# Tuning a nanobody against the ADAMTS10 disintegrin domain

The surface this nanobody covered on the disintegrin domain of human ADAMTS10 consisted of a short strand and neighboring loops, with a mix of aromatic, charged and polar side chains.

Target sequence: QDFVYPTVAPGQAYDADEQCRFQHGVKSRQCKYGEVCSELWCLSKSNRCITNSIPAAEGTLCQTHTIDKGWCYKRVCVPFGSRPEGV

Starting nanobody: QVQLQESGGGLVQPGGSLRLSCAASGFTFGDYGMSWVRQAPGEGREWVSYINWKGDKKYYADSVKGRFTIARDNVKNTLYLLMDSLKSDDTAVYYCARDKNPKSRNRIPLGFDVWGQGTQVTVSS

The predicted pose of the binder on its target:
């Protein structure tokens, strides 16, 4: 009976490439693989790697040299098994 | 005080060369990877180049490959950007930036926690 509104972190609903496309158009994507959680870096319409100094959304999949699979939590890539807020 | 101070900017004709320097103080420079990032008027910040803390891995944006060279001197605590074959669309304020993770092994770290004030490069015919 209780309504359960699924709490899905925005970065689990759309990945870093989609976040870039929202900001910069359909041909954009995330620049260079790497640590995305501090600032999201996107290809501009002129194919330059730029940022507006905004992090990838909470829950965005990420990878570092020491973390094979993780998600963004408060601007930091944390490994799977860590809980982002909102769950 | 953790500080980065860029210098060496100026006005140059297309096809010309400049060397930018970034003096670091207040931290162990040799523990950190470093980037150059530029910003043209009315645009977002554009990543240009990265060098890891050891200095043995260097990375460049496609727009500058073959024209720019990043280097570091860990004795003098100085980062460099050697710019050749400059074009008008290289006109920007150039910043040096410190990778937030010391002794990072990240492949492409674009997280920076210390920035300089910038130096203006103008390429004009």

Numbering is sequential along each chain, with no antibody scheme applied. All structures and outcomes here are computed predictions, and none was checked at the bench.

Initially, framework residues R45 and W47 formed backbone hydrogen bonds with target T51 and C49, while binder E46 and D89 made salt bridges to target R48. Binder V37, W47, L110 and F112 clustered around target W41. From CDR3, K100 hydrogen-bonded to target S38 and I108 rested against target Y33. Each candidate was built from, and compared with, the best sequence so far, called the working design.

## 1. N106→R

Bearing the N106→R replacement, the nanobody was predicted to bind less strongly. This CDR3 asparagine had only grazed target T64 and H65. With arginine, the complex could not be placed reliably, so no particular contact explained the loss. The starting design stayed.

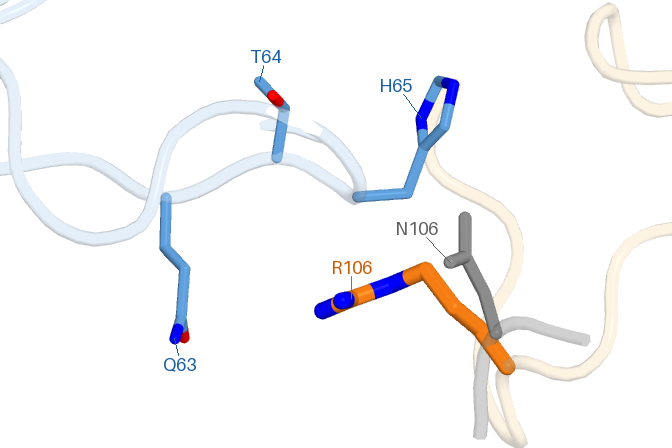
N106→R near target Q63, T64 and H65, with the old binder overlaid on the new pose (old side chain gray, new orange, target residues blue). Each close-up shows one of several predicted models, with close polar atoms joined by dashes; some don't hold up in repeat predictions, and the text doesn't count them.

## 2. N106→Y

N106→Y was unfavorable for predicted binding and was dropped. Tyrosine also left the binding geometry uncertain. Since it is neutral, positive charge alone seemed unlikely to account for both results at this position.

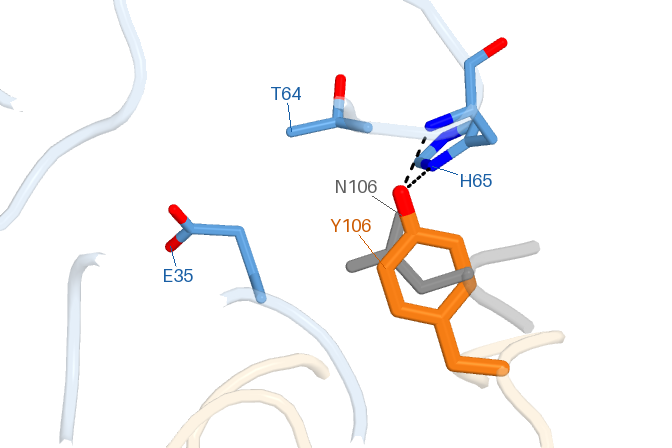
N106→Y beside target E35, T64 and H65.

## 3. G33→D, N101→Y and G111→A

With G33→D, N101→Y and G111→A, predicted affinity rose sharply. In CDR3, N101 had lacked a stable partner, whereas Y101 hydrogen-bonded to target E35 and lay against target H65. Tyrosine suits such a site because it offers both a hydroxyl and a flat ring. Binder A111 brushed target E35 as well as S38, and CDR1 position 33 made no lasting contact before or after.

Nearby, binder P109 gained a backbone hydrogen bond with target E35, and binder R107 and L110 settled against target Q63 and G34, respectively. No single replacement could be credited yet, and all three entered the working design.

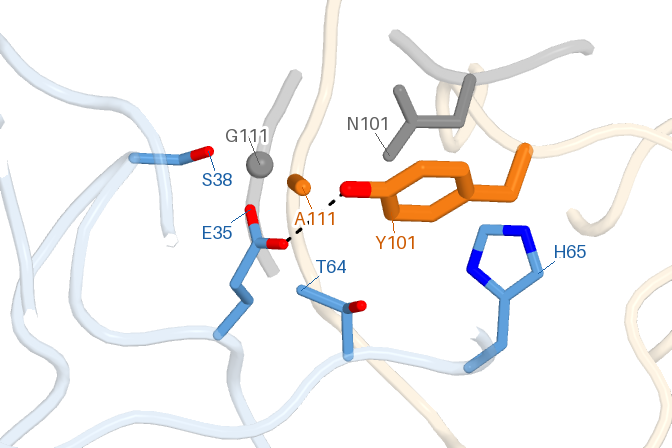
N101→Y and G111→A with target E35, S38, T64 and H65.

## 4. K58→T, N106→R and R107→P

Carrying K58→T, N106→R and R107→P, the candidate was expected to be a weaker binder than the working design. Binder R106 engaged target Q63, T64 and H65 and formed a salt bridge to D68. However, binder P107 gave up arginine's hold on target Q63 and T64 and only skimmed Y33. CDR2 position 58 remained without a steady partner.

Backbone hydrogen bonds to target G34 and E35 disappeared, as did the bridge from binder D89 to target R48. These losses may have outweighed the new contacts, and nothing was kept.

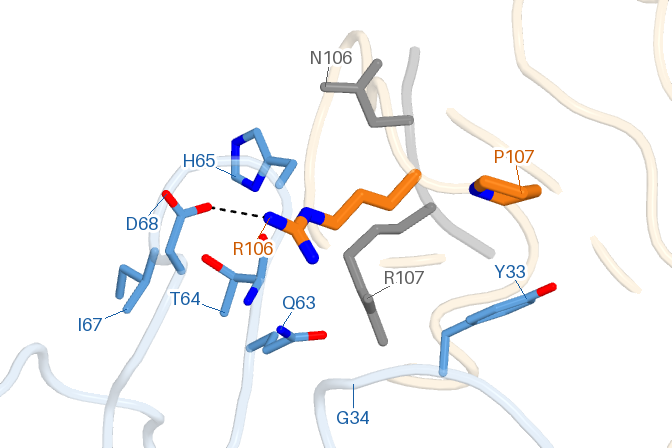
N106→R and R107→P with target Y33, Q63, T64, H65 and D68.

## 5. P109→S

With P109→S in CDR3, the nanobody was modelled as binding more strongly, and serine was carried forward. Both residues made the same backbone hydrogen bond with target E35, so the contacts did not explain the gain. Removing the proline ring may have let the loop sit more comfortably.

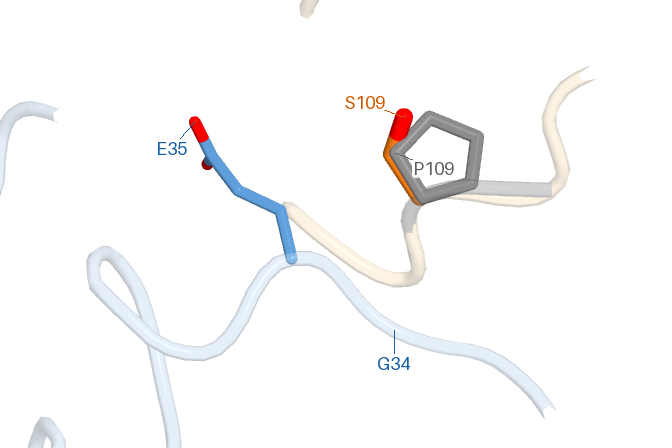
P109→S beside target G34 and E35.

## 6. K100→H

K100→H was computed to be unfavorable for binding. Lysine's hydrogen bond to target S38 gave way to a glancing contact with target H65, plausibly because histidine has less reach. New contacts elsewhere with target Y33 and R48 did not compensate, and the binder kept K100.

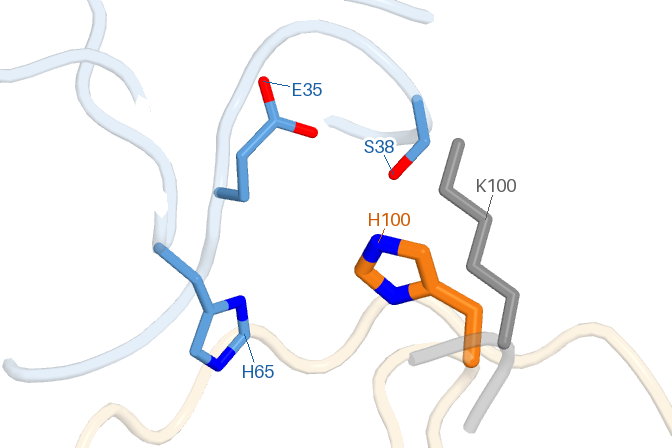
K100→H with target E35, S38 and H65.

## 7. A111→T

Predicted affinity went down with A111→T. Threonine hydrogen-bonded to target E35 and S38, which alanine had only brushed. Meanwhile, binder K100 lost its bond to target S38, binder I108 its backbone bond to target G34, and binder V37 its packing on target W41. The branched side chain may have displaced its neighbors, and alanine was retained.

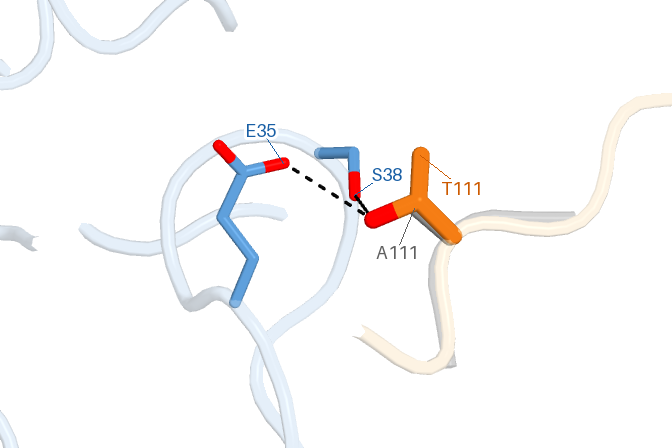
A111→T beside target E35 and S38.

## 8. K58→T, R107→P and S109→P

Carrying K58→T, R107→P and S109→P, the candidate was predicted to be a far weaker binder. Binder position 107 lost contact with target T64, position 109 lost its backbone bond to target E35, and position 58 again had no partner. Binder W47 and I108 also came away from target Y33.

Proline at 109 had supported that backbone bond earlier, so the two prolines together may have overconstrained the loop. The set was discarded.

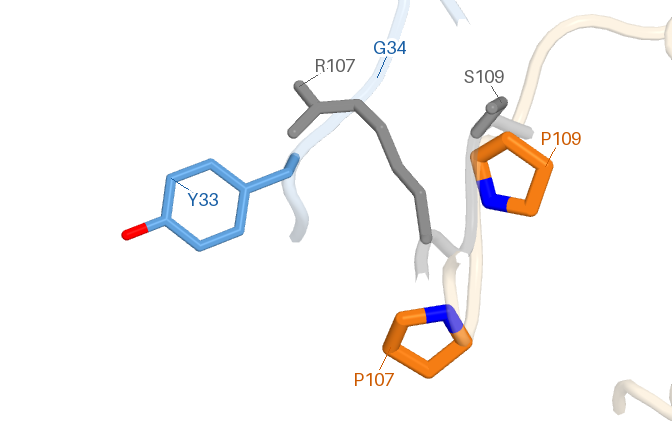
R107→P and S109→P near target Y33 and G34, with the old binder overlaid on the new pose.

## 9. L110→D

Bearing L110→D, the nanobody was expected to bind far less strongly. Leucine had nestled among target Y33, G34 and W41, with its backbone hydrogen-bonded to W41. Aspartate yielded no trustworthy arrangement, probably because burying a charge among those rings is costly. Leucine stayed.

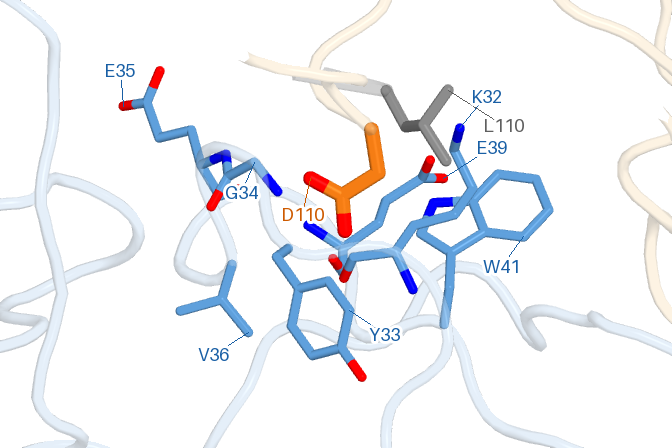
L110→D with target Y33, G34, E35, W41 and their neighbors.

## 10. Y101→N

The reversion Y101→N was unfavorable for modelled binding. Asparagine lost the packing against target H65 and found no stable alternative. Binder K100 traded target S38 for a salt bridge to E35, and binder V37 and R107 lost packing too. This isolated change supported a real contribution from tyrosine in the models, and Y101 was kept.

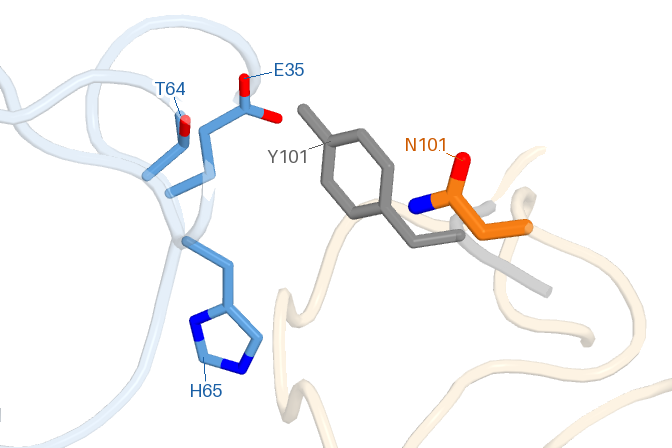
Y101→N with target E35, T64 and H65.

## 11. Y59→I, Y101→Q and L110→I

With Y59→I, Y101→Q and L110→I, computed affinity fell. In CDR2, I59 leaned on target Y33 more than tyrosine had, and binder Q101 still met target H65. Binder I110 made backbone bonds with target Y33 and E35 but lost both packing and hydrogen bonding to W41.

Isoleucine branches closer to the backbone than leucine and may have fitted poorly, though the combined changes left that unproven. None was adopted.

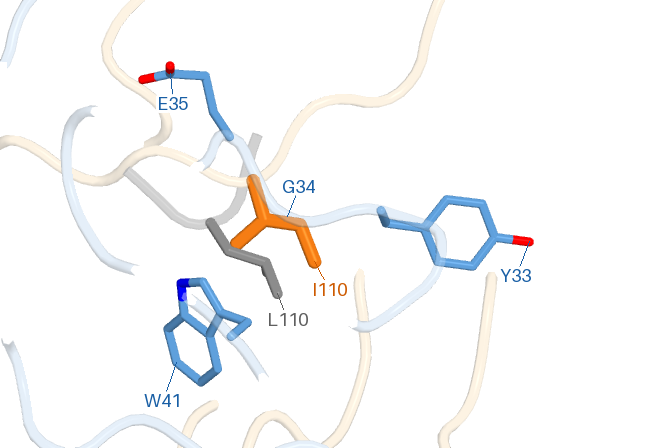
L110→I among target Y33, G34, E35 and W41.

## 12. K100→L, I108→W and L110→Y

Carrying K100→L, I108→W and L110→Y, the candidate was modelled as far weaker than the working design and was set aside. The original residues had engaged target S38, Y33, G34 and W41, and the new complex had no dependable structure. Losing lysine's amino group and crowding in larger rings were both possible causes.

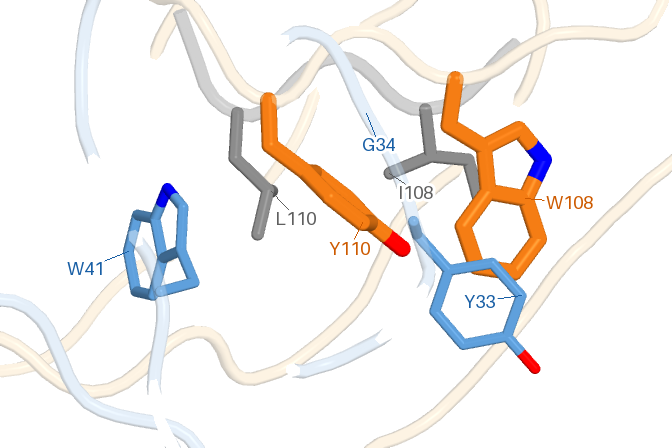
L110→Y and I108→W with target Y33, G34 and W41.

## 13. I108→L

Bearing I108→L, the nanobody was predicted to bind with about unchanged strength. Leucine preserved the packing on target Y33, although the backbone bond to target G34 disappeared and binder W47 and L110 moved off that tyrosine. The position appeared to have some tolerance, but isoleucine remained.

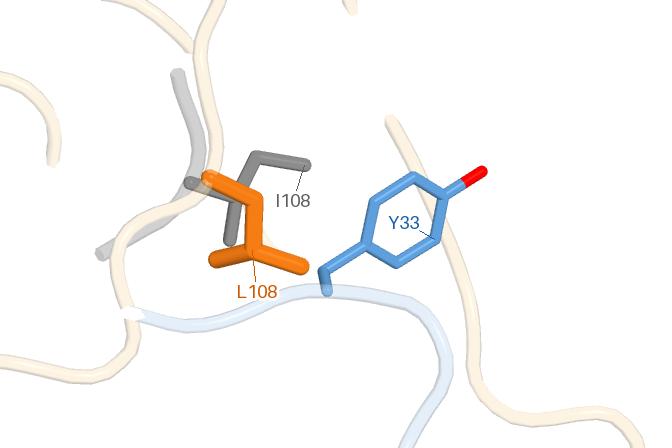
I108→L beside target Y33.

## 14. K100→Q, Y101→K and I108→K

Together, K100→Q, Y101→K and I108→K were highly unfavorable for predicted binding. They altered the partners of target S38, H65 and Y33 at once, and no reliable placement emerged. Swapping packing residues for charged lysines may have hurt, but the effects could not be separated. The working design stood.

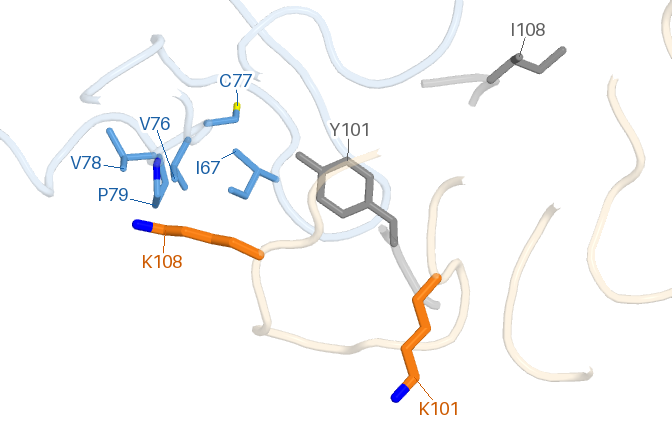
I108→K and Y101→K with target I67, V76, C77, V78 and P79, with the old binder overlaid on the new pose.

## 15. R107→Q, I108→N and S109→N

Predicted affinity stayed roughly flat with R107→Q, I108→N and S109→N. Binder Q107 lost contact with target T64, binder N108 kept target Y33 but lost the G34 backbone bond, and binder N109 preserved the backbone bond to target E35. A salt bridge from binder K100 to target E35 and packing of binder N106 against target H65 may have offset the losses. The replacements were not carried forward.

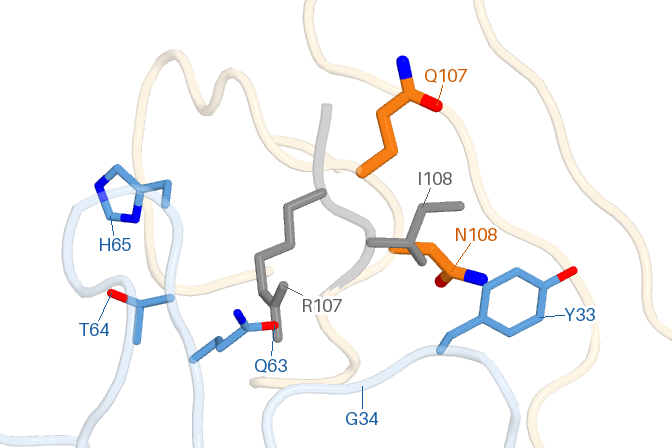
I108→N and R107→Q with target Y33, G34, Q63, T64 and H65.

## 16. R107→Y

Carrying R107→Y, the candidate was expected to be a slightly stronger binder, and it became the working design. Arginine had simply rested on target T64. Tyrosine lay against target T64 and H65 and hydrogen-bonded to E35 and the Q63 backbone, while binder K100 gained a salt bridge to target E35. A ring with a polar tip seemed suited to spanning these two target loops.

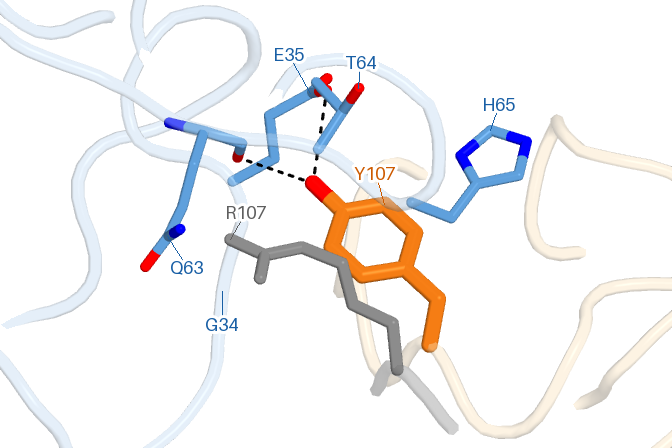
R107→Y with target G34, E35, Q63, T64 and H65.

## 17. Y101→N, Y107→V and S109→G

Bearing Y101→N, Y107→V and S109→G, the nanobody was computed to bind far less strongly. Binder N101 and V107 still touched target H65, but the tyrosines' hydrogen bonds were gone, along with the bridge from binder K100 to target E35. Glycine kept the backbone bond at 109, though it may have loosened the loop. A poorer grip on the target E35 side chain was a plausible cause, and the set was dropped.

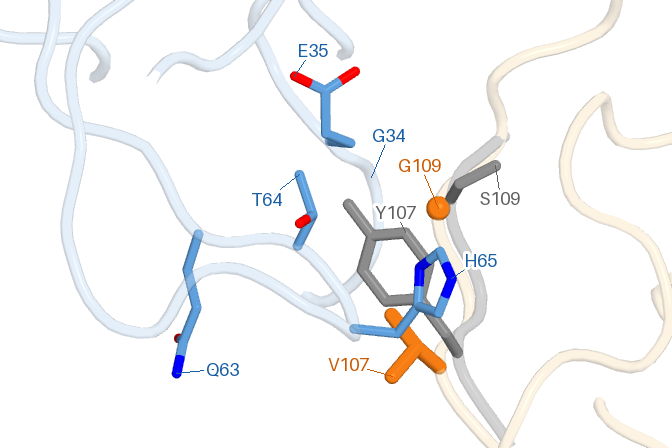
Y107→V and S109→G with target G34, E35, Q63, T64 and H65.

## 18. Y107→H

Y107→H was slightly unfavorable for predicted binding. Histidine packed along target Q63, T64 and H65 and kept the bond to the Q63 backbone, but made none to E35. That glutamate also lost its bridge to binder K100 and its packing with binder Y101. The smaller ring apparently did most of the job, but tyrosine stayed.

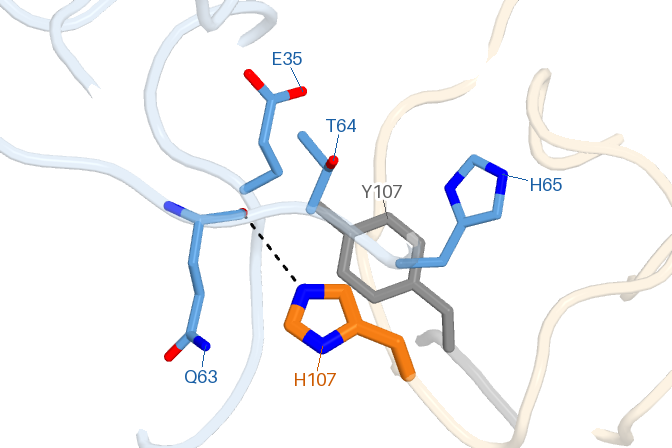
Y107→H with target E35, Q63, T64 and H65.

## What this target wants from a binder

The best design was candidate 16, which carried G33→D, N101→Y, R107→Y, P109→S and G111→A. It was predicted to bind far better than the start, with moderate confidence in the modelled interface.

Final sequence: QVQLQESGGGLVQPGGSLRLSCAASGFTFGDYDMSWVRQAPGEGREWVSYINWKGDKKYYADSVKGRFTIARDNVKNTLYLLMDSLKSDDTAVYYCARDKYPKSRNYISLAFDVWGQGTQVTVSS

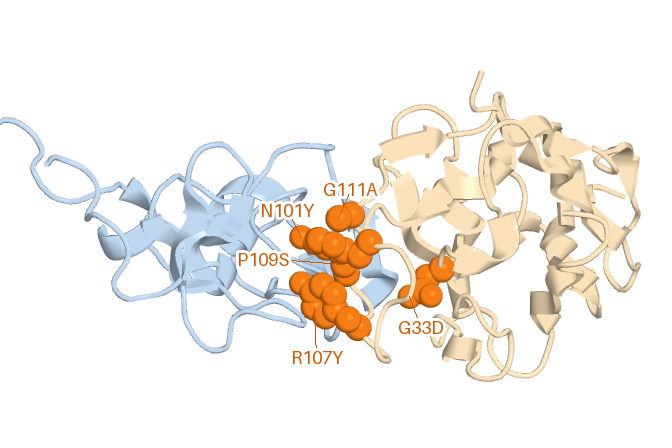
The whole final complex, with the target pale blue, the binder pale orange and side chains that differ from the start as orange spheres.

The predictions favored a hydrophobic core of binder V37, W47, L110 and F112 around target W41, next to framework backbone pairing with the target strand and acidic partners for target R48. Of these binder positions only 110 was varied, and every candidate lacking its leucine did worse.

Elsewhere in CDR3, they favored tyrosines at 101 and 107 to link target E35 and H65, lysine at 100 to reach target S38 and E35, serine over proline at 109, and alanine over threonine at 111. Position 108 tolerated leucine or, alongside other changes, asparagine against target Y33. The contribution of binder D33 was never isolated.

The predictions argued against aspartate at 110, arginine or tyrosine at 106, and the combinations containing proline at 107. Added hydrogen bonds were no guarantee of improvement, particularly when the existing backbone pairing with target G34 and E35 was disturbed.